# Shaping a minibinder against a HicB family antitoxin

The starting design is a 63-residue minibinder that lays its second and third helices against a bacterial type II toxin-antitoxin system HicB family antitoxin. All that follows about structures and binding comes from computation, not measurement.

Target: MSSLHLTADLGFKNEKYHVGLSLVEFEEDNVTIIYSPALDLSGYGYTQSEAKQSFWEALHEFFRYTNNKKTLDKVLKELGWDIKGSKKKPKFNPPKDSDLVSINPLYNEIVNNKSYKVSREDVEFAY

Starting design: NPPSREELLELLREELKRNPPPPRRFFERFFRRFDLDDPDSREDIFRLLRFVERFSDRFRRRR

Predicted starting complex, target first:
């Protein structure tokens, strides 16, 4: 059972949301890194499978914490997301990849200096 | 007696020193999202310690 599900059990009304995000995968210091520029989150492992698991764990802790502190919308806005709609039915619009390359120095470093693979992932979260 | 917030912070700091994750610049960005100075952060610090311990266990299996 995820930590996001536990938050809903504490009396908060949480709806499920889905966003498509790009992830970049590259190697550094003999480890595999998976990084989400839109969320500024990463996972690590000696194999791709380990790095993916690490990333999913980081993702769950990020959403759990930000929902628990009621800061998710503030953090996403700081990361360049556009959040529209009402408080009850928000629409989460991640930044475009082209915008992220310009405003995220770490992402810019990766795309200019690393051999990386790109994937698209559907990220589900409660809000 | 369960550990206090301060004891959990010390355990977290020690775990990170003993098993520093590569590469540091990515890992530090994850922790910046958490306000660990919040007096009500005990559970959050506990969960972060568990997260770091799971990560460290993966790397220890390679040794």
């Amino acid at each position: 059972m995820s930590s996001l599900h536990l938050t809903a059990d504490l009396g908060f009304k949480n709806e499920k949301y889905h966003v498509g995000l790009s992830l970049v995968e590259f190697e550094e210091d003999n480890v595999t890194i998976i990084y989400s520029p839109a969320l500024d989150l990463s996972g690590y492992g000696y194999t791709q499978s380990e790095a993916k698991q690490s990333f999913w764990e980081a993702l769950h802790e990020f959403f759990r914490y930000t929902n628990n502190k009621k800061t998710l919308d503030k953090v996403l806005k700081e990361l360049g997301w556009d959040i529209k709609g009402s408080k009850k039915k928000p629409k989460f619009n991640p930044p475009k990849d082209s915008d992220l390359v310009s405003i995220n120095p770490l992402y810019n470093e990766i795309v200019n200096n690393k051999s990386y693979k790109v994937s698209r992932e559907d990220v589900e979260f409660a809000y | 007696n369960p550990p206090s917030r301060e004891e959990l912070l010390e355990l977290l700091r020690e775990e990170l020193k003993r098993n520093p994750p590569p590469p540091r610049r990515f890992f530090e960005r994850f922790f910046r999202r958490f306000d660990l100075d919040d007096p009500d952060s005990r559970e959050d610090i506990f969960r972060l310690l568990r997260f770091v311990e799971r990560f460290s266990d993966r790397f220890r299996r390679r040794r």

In helix 2, binder F26 sits among target F26, Y35, Y44, L106 and I110, while binder F30 meets target L41 and A58. Helix 3 rests binder F51 on target E57 and A58, with salt bridges nearby. Each mutant is compared with the parent, the best design so far. Residues belong to the binder unless marked as the target's.

## Helix 2 and its neighbors

What follows from F to L at position 26, F to V at 27 and R to H at 29?

Result: Predicted binding is far weaker. In the parent, F26 fills a largely hydrophobic patch, F27 lies on target Y44, and R29 pairs with target D40. The mutant has no reliable pose. Lost aromatic bulk may matter, but no replacement is tested alone.

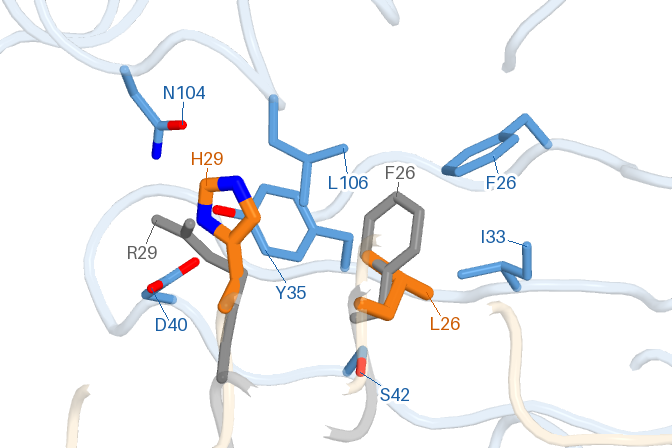
Replacements F to L at 26 and R to H at 29 near target Y35, D40 and L106, with old side chains gray, new ones orange and target residues blue. Each close-up shows one of several predicted models, with close polar atoms joined by dashes; the text counts only contacts that most of the models share.

How do R to W at position 29 and R to P at 54 fare?

Result: Predicted affinity decreases sharply, and the model cannot place the mutant with confidence. The arginines' salt bridges to target D40 and E57 become impossible, and proline may also distort helix 3.

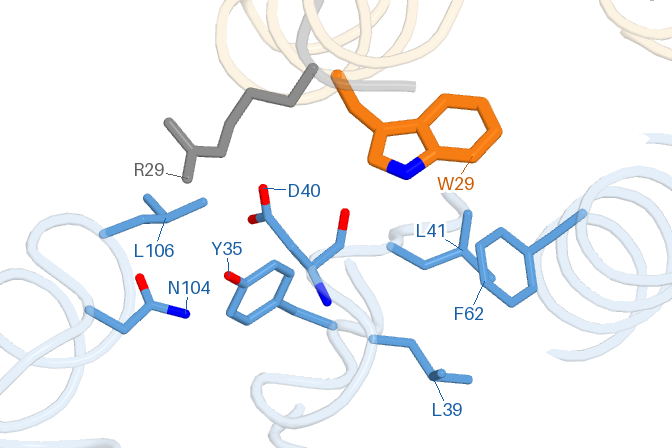
R to W at 29, near target D40 and L106.

## The connecting loop and helix 3

What about F to L at position 34, D to N at 44 and F to L at 55?

Result: The mutant is predicted to bind far more weakly. Originally, F34 and F55 touch target Y65 and Y44 respectively, while D44 pairs with target R64 and K69. Lost charge or reduced packing could contribute, but the uncertain pose leaves the cause open.

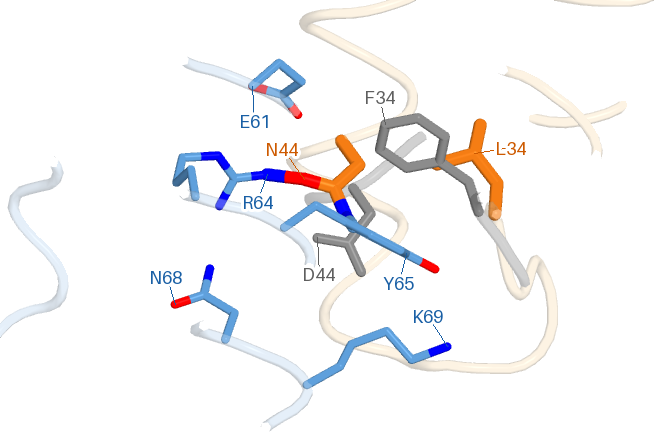
D to N at 44 and F to L at 34, near target R64, Y65 and K69.

What is the effect of R to L at position 32 and R to K at 47?

Result: Predicted binding is weaker. Position 32 makes no lasting contact either way. K47 loses arginine's salt bridge to target E61 yet stays near the positive target R64, plausibly keeping a repulsion without its compensation.

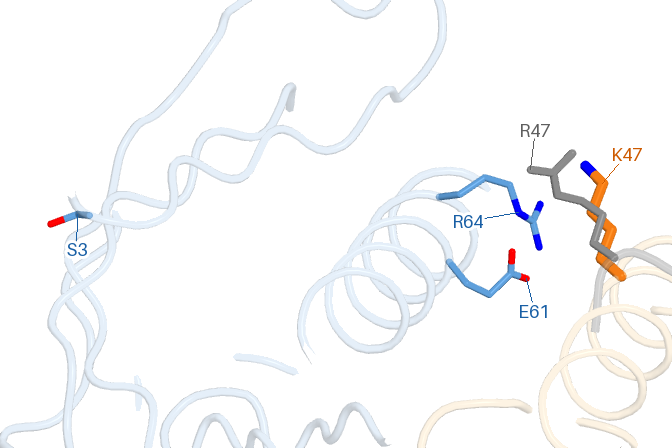
R to K at 47, near target E61 and R64.

What happens with F to L at position 34, F to Y at 51 and F to W at 59?

Result: Predicted affinity decreases greatly, with no dependable pose. In the parent, these rings meet target Y65, target E57 and A58, and target V31 and Y46, respectively. F to L at 34 has now appeared in two much weaker mutants, though never alone.

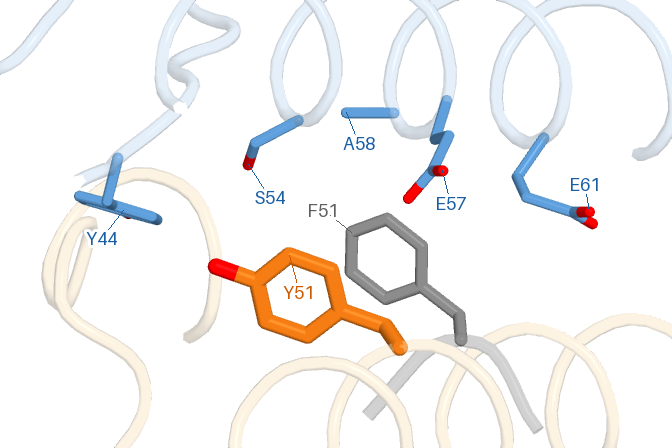
F to Y at 51, overlaid on the parent's pose near target E57 and A58.

## Around the target's strands

How do P to H at position 23, F to A at 27 and F to Y at 34 fare?

Result: Predicted affinity is about unchanged, so the parent stays. A27 gives up the contact with target Y44. H23 keeps proline's packing and adds a hydrogen bond to target S42, while Y34 adds one to target E61. The pose shifts, and gains may offset losses.

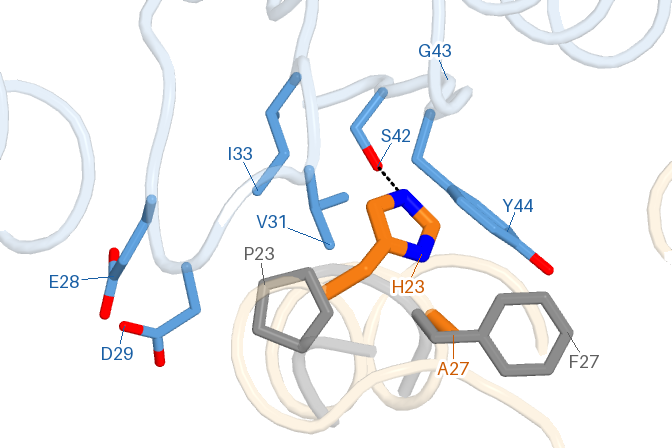
P to H at 23 and F to A at 27, near target I33, S42 and Y44.

What follows from F to N at position 27 and E to Y at 43?

Result: Predicted binding is far weaker, and the pose is uncertain. E43 only grazes target R64 in the parent. Losing F27's ring from target Y44 seems an incomplete explanation, since the alanine mutant tolerates that.

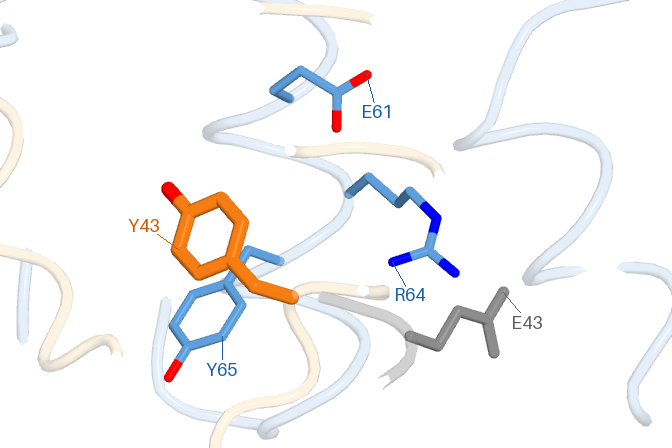
E to Y at 43, overlaid on the parent's pose near target R64 and Y65.

What about N to V at position 19, R to H at 29 and F to L at 55?

Result: This mutant is predicted to bind more tightly and becomes the parent. H29 trades the salt bridge with target D40 for a hydrogen bond and still touches target L106. L55 keeps the contact with target Y44, and position 19 has no stable partner before or after. Credit cannot be divided, but H29 and L55, both seen in much weaker mutants, are evidently tolerable here.

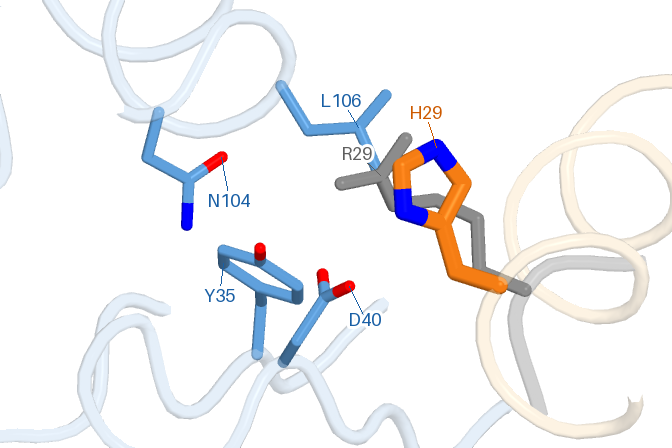
R to H at 29, near target D40 and L106.

## The face formed by both helices

What happens with D to N at position 44, F to Y at 51 and R to Q at 62?

Result: Predicted affinity decreases sharply. N44 loses the salt bridge to target K69 and hydrogen-bonds to target R64; Q62 turns the salt bridge with target E50 into a hydrogen bond. Y51 keeps its packing and adds a hydrogen bond to target S54. These neutral bonds may be poor substitutes for charge pairs.

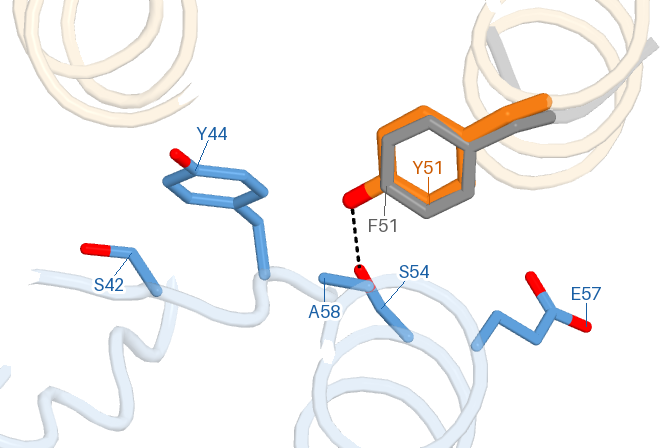
F to Y at 51, near target S54, E57 and A58.

How do F to L at position 26, F to L at 30 and R to D at 33 fare?

Result: The mutant is predicted to bind far more weakly and finds no convincing pose. The rings that meet target Y35 and L41 shrink. R33, which pairs with target D40 and lies along target F62, V75 and L79, becomes short and negative, possibly repelling its former partner.

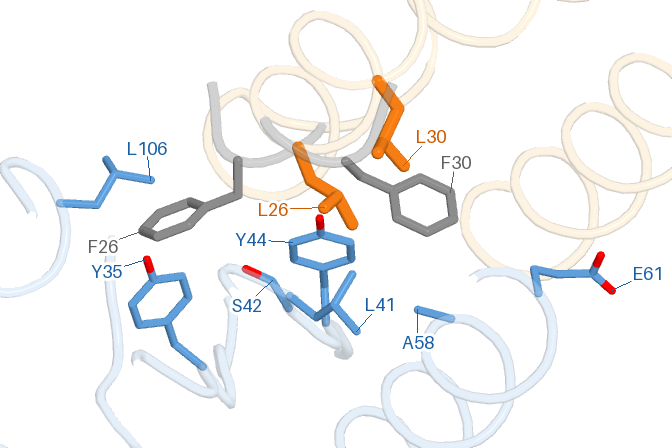
F to L at 26 and 30, overlaid on the parent's pose near target Y35, L41 and L106.

What is the effect of E to R at position 43 and F to L at 59?

Result: Predicted binding is far stronger, making this the new parent. Position 43 holds no lasting contact in either form. F59 touches target V31, Y44, G45 and Y46, whereas L59 meets target Y44 and E50. The pose shifts, bringing P20 onto target Y44 and P23 onto target I33. The smaller leucine may let the binder settle differently, though the charge reversal could also contribute.

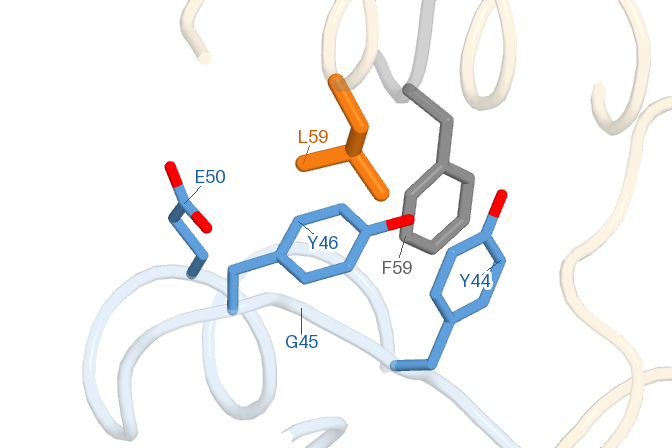
F to L at 59 near target Y44, Y46 and E50, with the previous binder overlaid on the new pose.

What follows from F to H at position 30, F to M at 34 and L to K at 48?

Result: Predicted affinity decreases greatly, with no trustworthy pose. In this parent, F30 meets target L41 and F62, F34 meets target T66 and T71, and L48 meets target E61 and Y65. Polar side chains at 30 and 48 may suit these packing sites poorly.

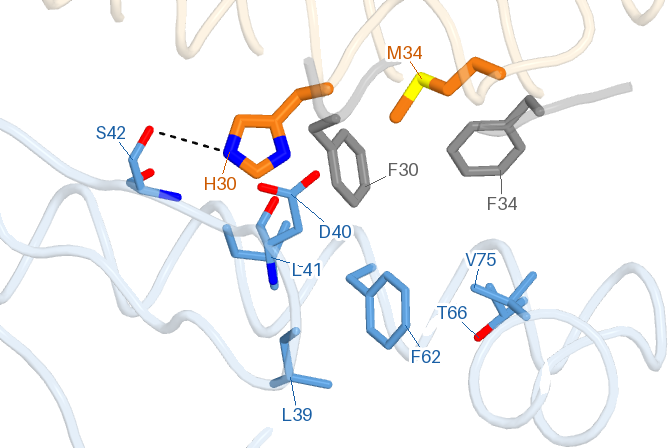
F to H at 30 and F to M at 34, near target L41, F62 and T66.

What about F to R at position 30 and F to H at 51?

Result: Predicted binding is far weaker. In a shifted pose, R30 leaves target L41 and F62 to hydrogen-bond with target S54. H51 loses target A58 and E61, touching target Q53 and E57 instead. Polar contacts apparently cannot make up for the hydrophobic packing.

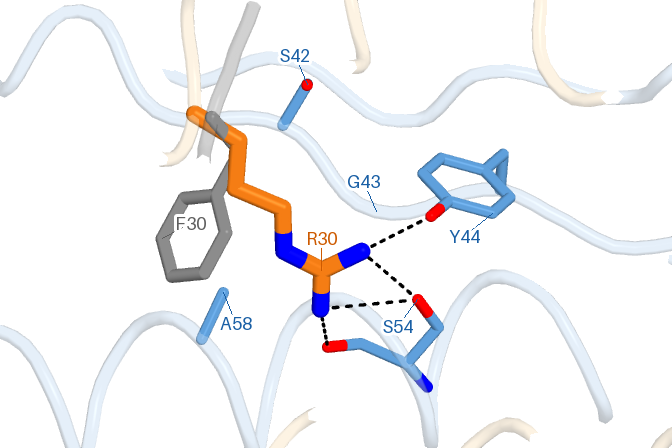
F to R at 30 near target S54 and A58, with the parent overlaid on the new pose.

## Rim and center of the interface

What happens with H to R at position 29, S to Q at 41 and S to T at 56?

Result: Predicted affinity stays about level, and the parent is kept. R29 restores the salt bridge to target D40 and hydrogen-bonds to target N104, while positions 41 and 56 still only brush the target. Either histidine or arginine seems to serve at 29.

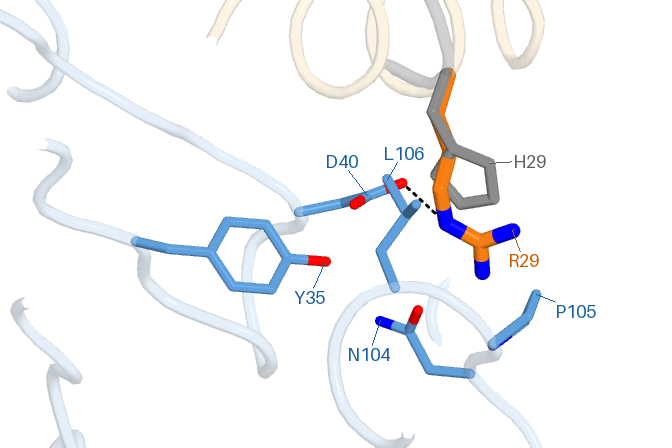
H to R at 29, near target D40, N104 and L106.

How do L to D at position 48 and F to L at 51 fare?

Result: The mutant is predicted to bind far more weakly. D48 loses leucine's packing against target E61 and Y65, and its charge may repel that glutamate. L51 keeps target E61 but no longer reaches target E57 or A58.

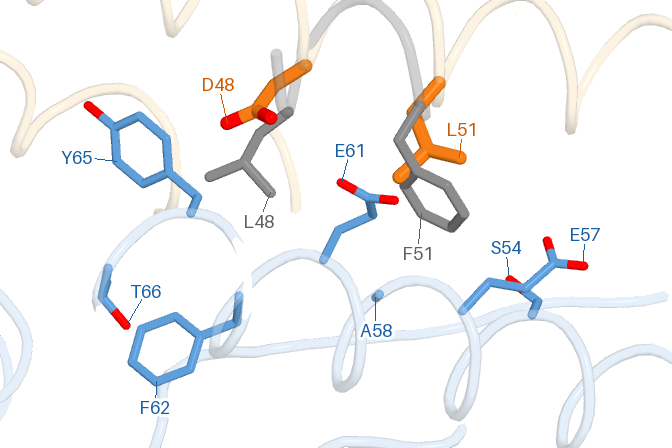
F to L at 51 and L to D at 48, near target A58, E61 and Y65.

What follows from P to M at position 22, F to H at 30 and D to F at 44?

Result: Predicted affinity decreases sharply, leaving the pose unresolved. The parent's P22 touches target E28 and V31, and its D44 hydrogen-bonds to target T71, which a phenylalanine side chain cannot do. Histidine at 30 is again a suspect, being more polar than the ring it replaces.

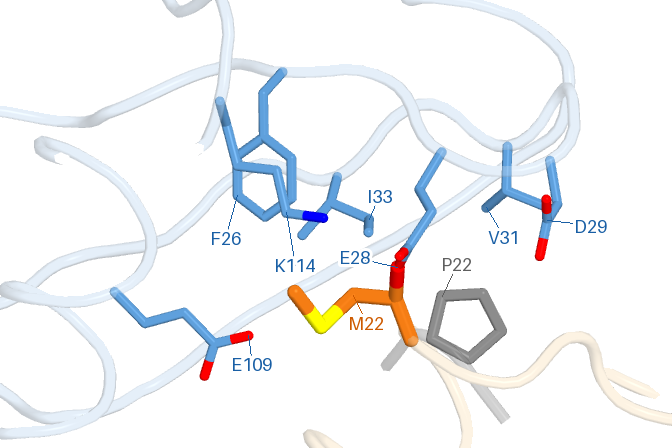
P to M at 22, near target E28 and V31.

What about P to A at position 23, F to Y at 27 and S to Q at 41?

Result: Predicted binding is much the same, so the parent stays. A23 keeps target I33 and Y44 but loses target V31. Y27 keeps target Y44 but loses target S42, and Q41 makes no lasting contact. These positions appear to allow some variation.

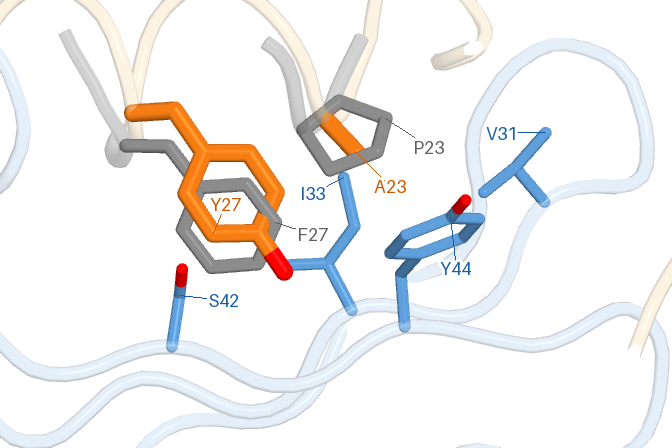
P to A at 23 and F to Y at 27, near target I33 and Y44.

## What this target wants

The best design carries N to V at position 19, R to H at 29, E to R at 43, and F to L at both 55 and 59. It is predicted to bind far more tightly than the start.

Final design: NPPSREELLELLREELKRVPPPPRRFFEHFFRRFDLDDPDSRRDIFRLLRFVERLSDRLRRRR

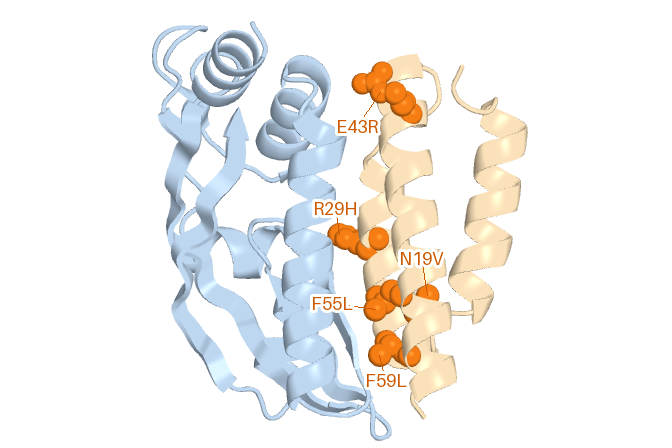
The final complex, with the target pale blue, the binder pale orange and side chains that differ from the start as orange spheres.

The predictions favor phenylalanine at 26, against target F26, Y35, L106 and I110; at 30, against target L41 and F62; and at 51, against target E57, A58 and E61. Every mutant altering one of these has far weaker predicted binding, although each carries other replacements too. They also favor an aromatic ring at 34 and leucine at 48, 55 and 59.

Around this core, the predictions favor histidine or arginine at 29 and arginine at 33 facing target D40, with aspartate at 44. Positions 23, 27, 41 and 56 accept some variation. They argue against shrinking the central rings or making them polar, placing acids at 33 or 48, and putting proline within helix 3.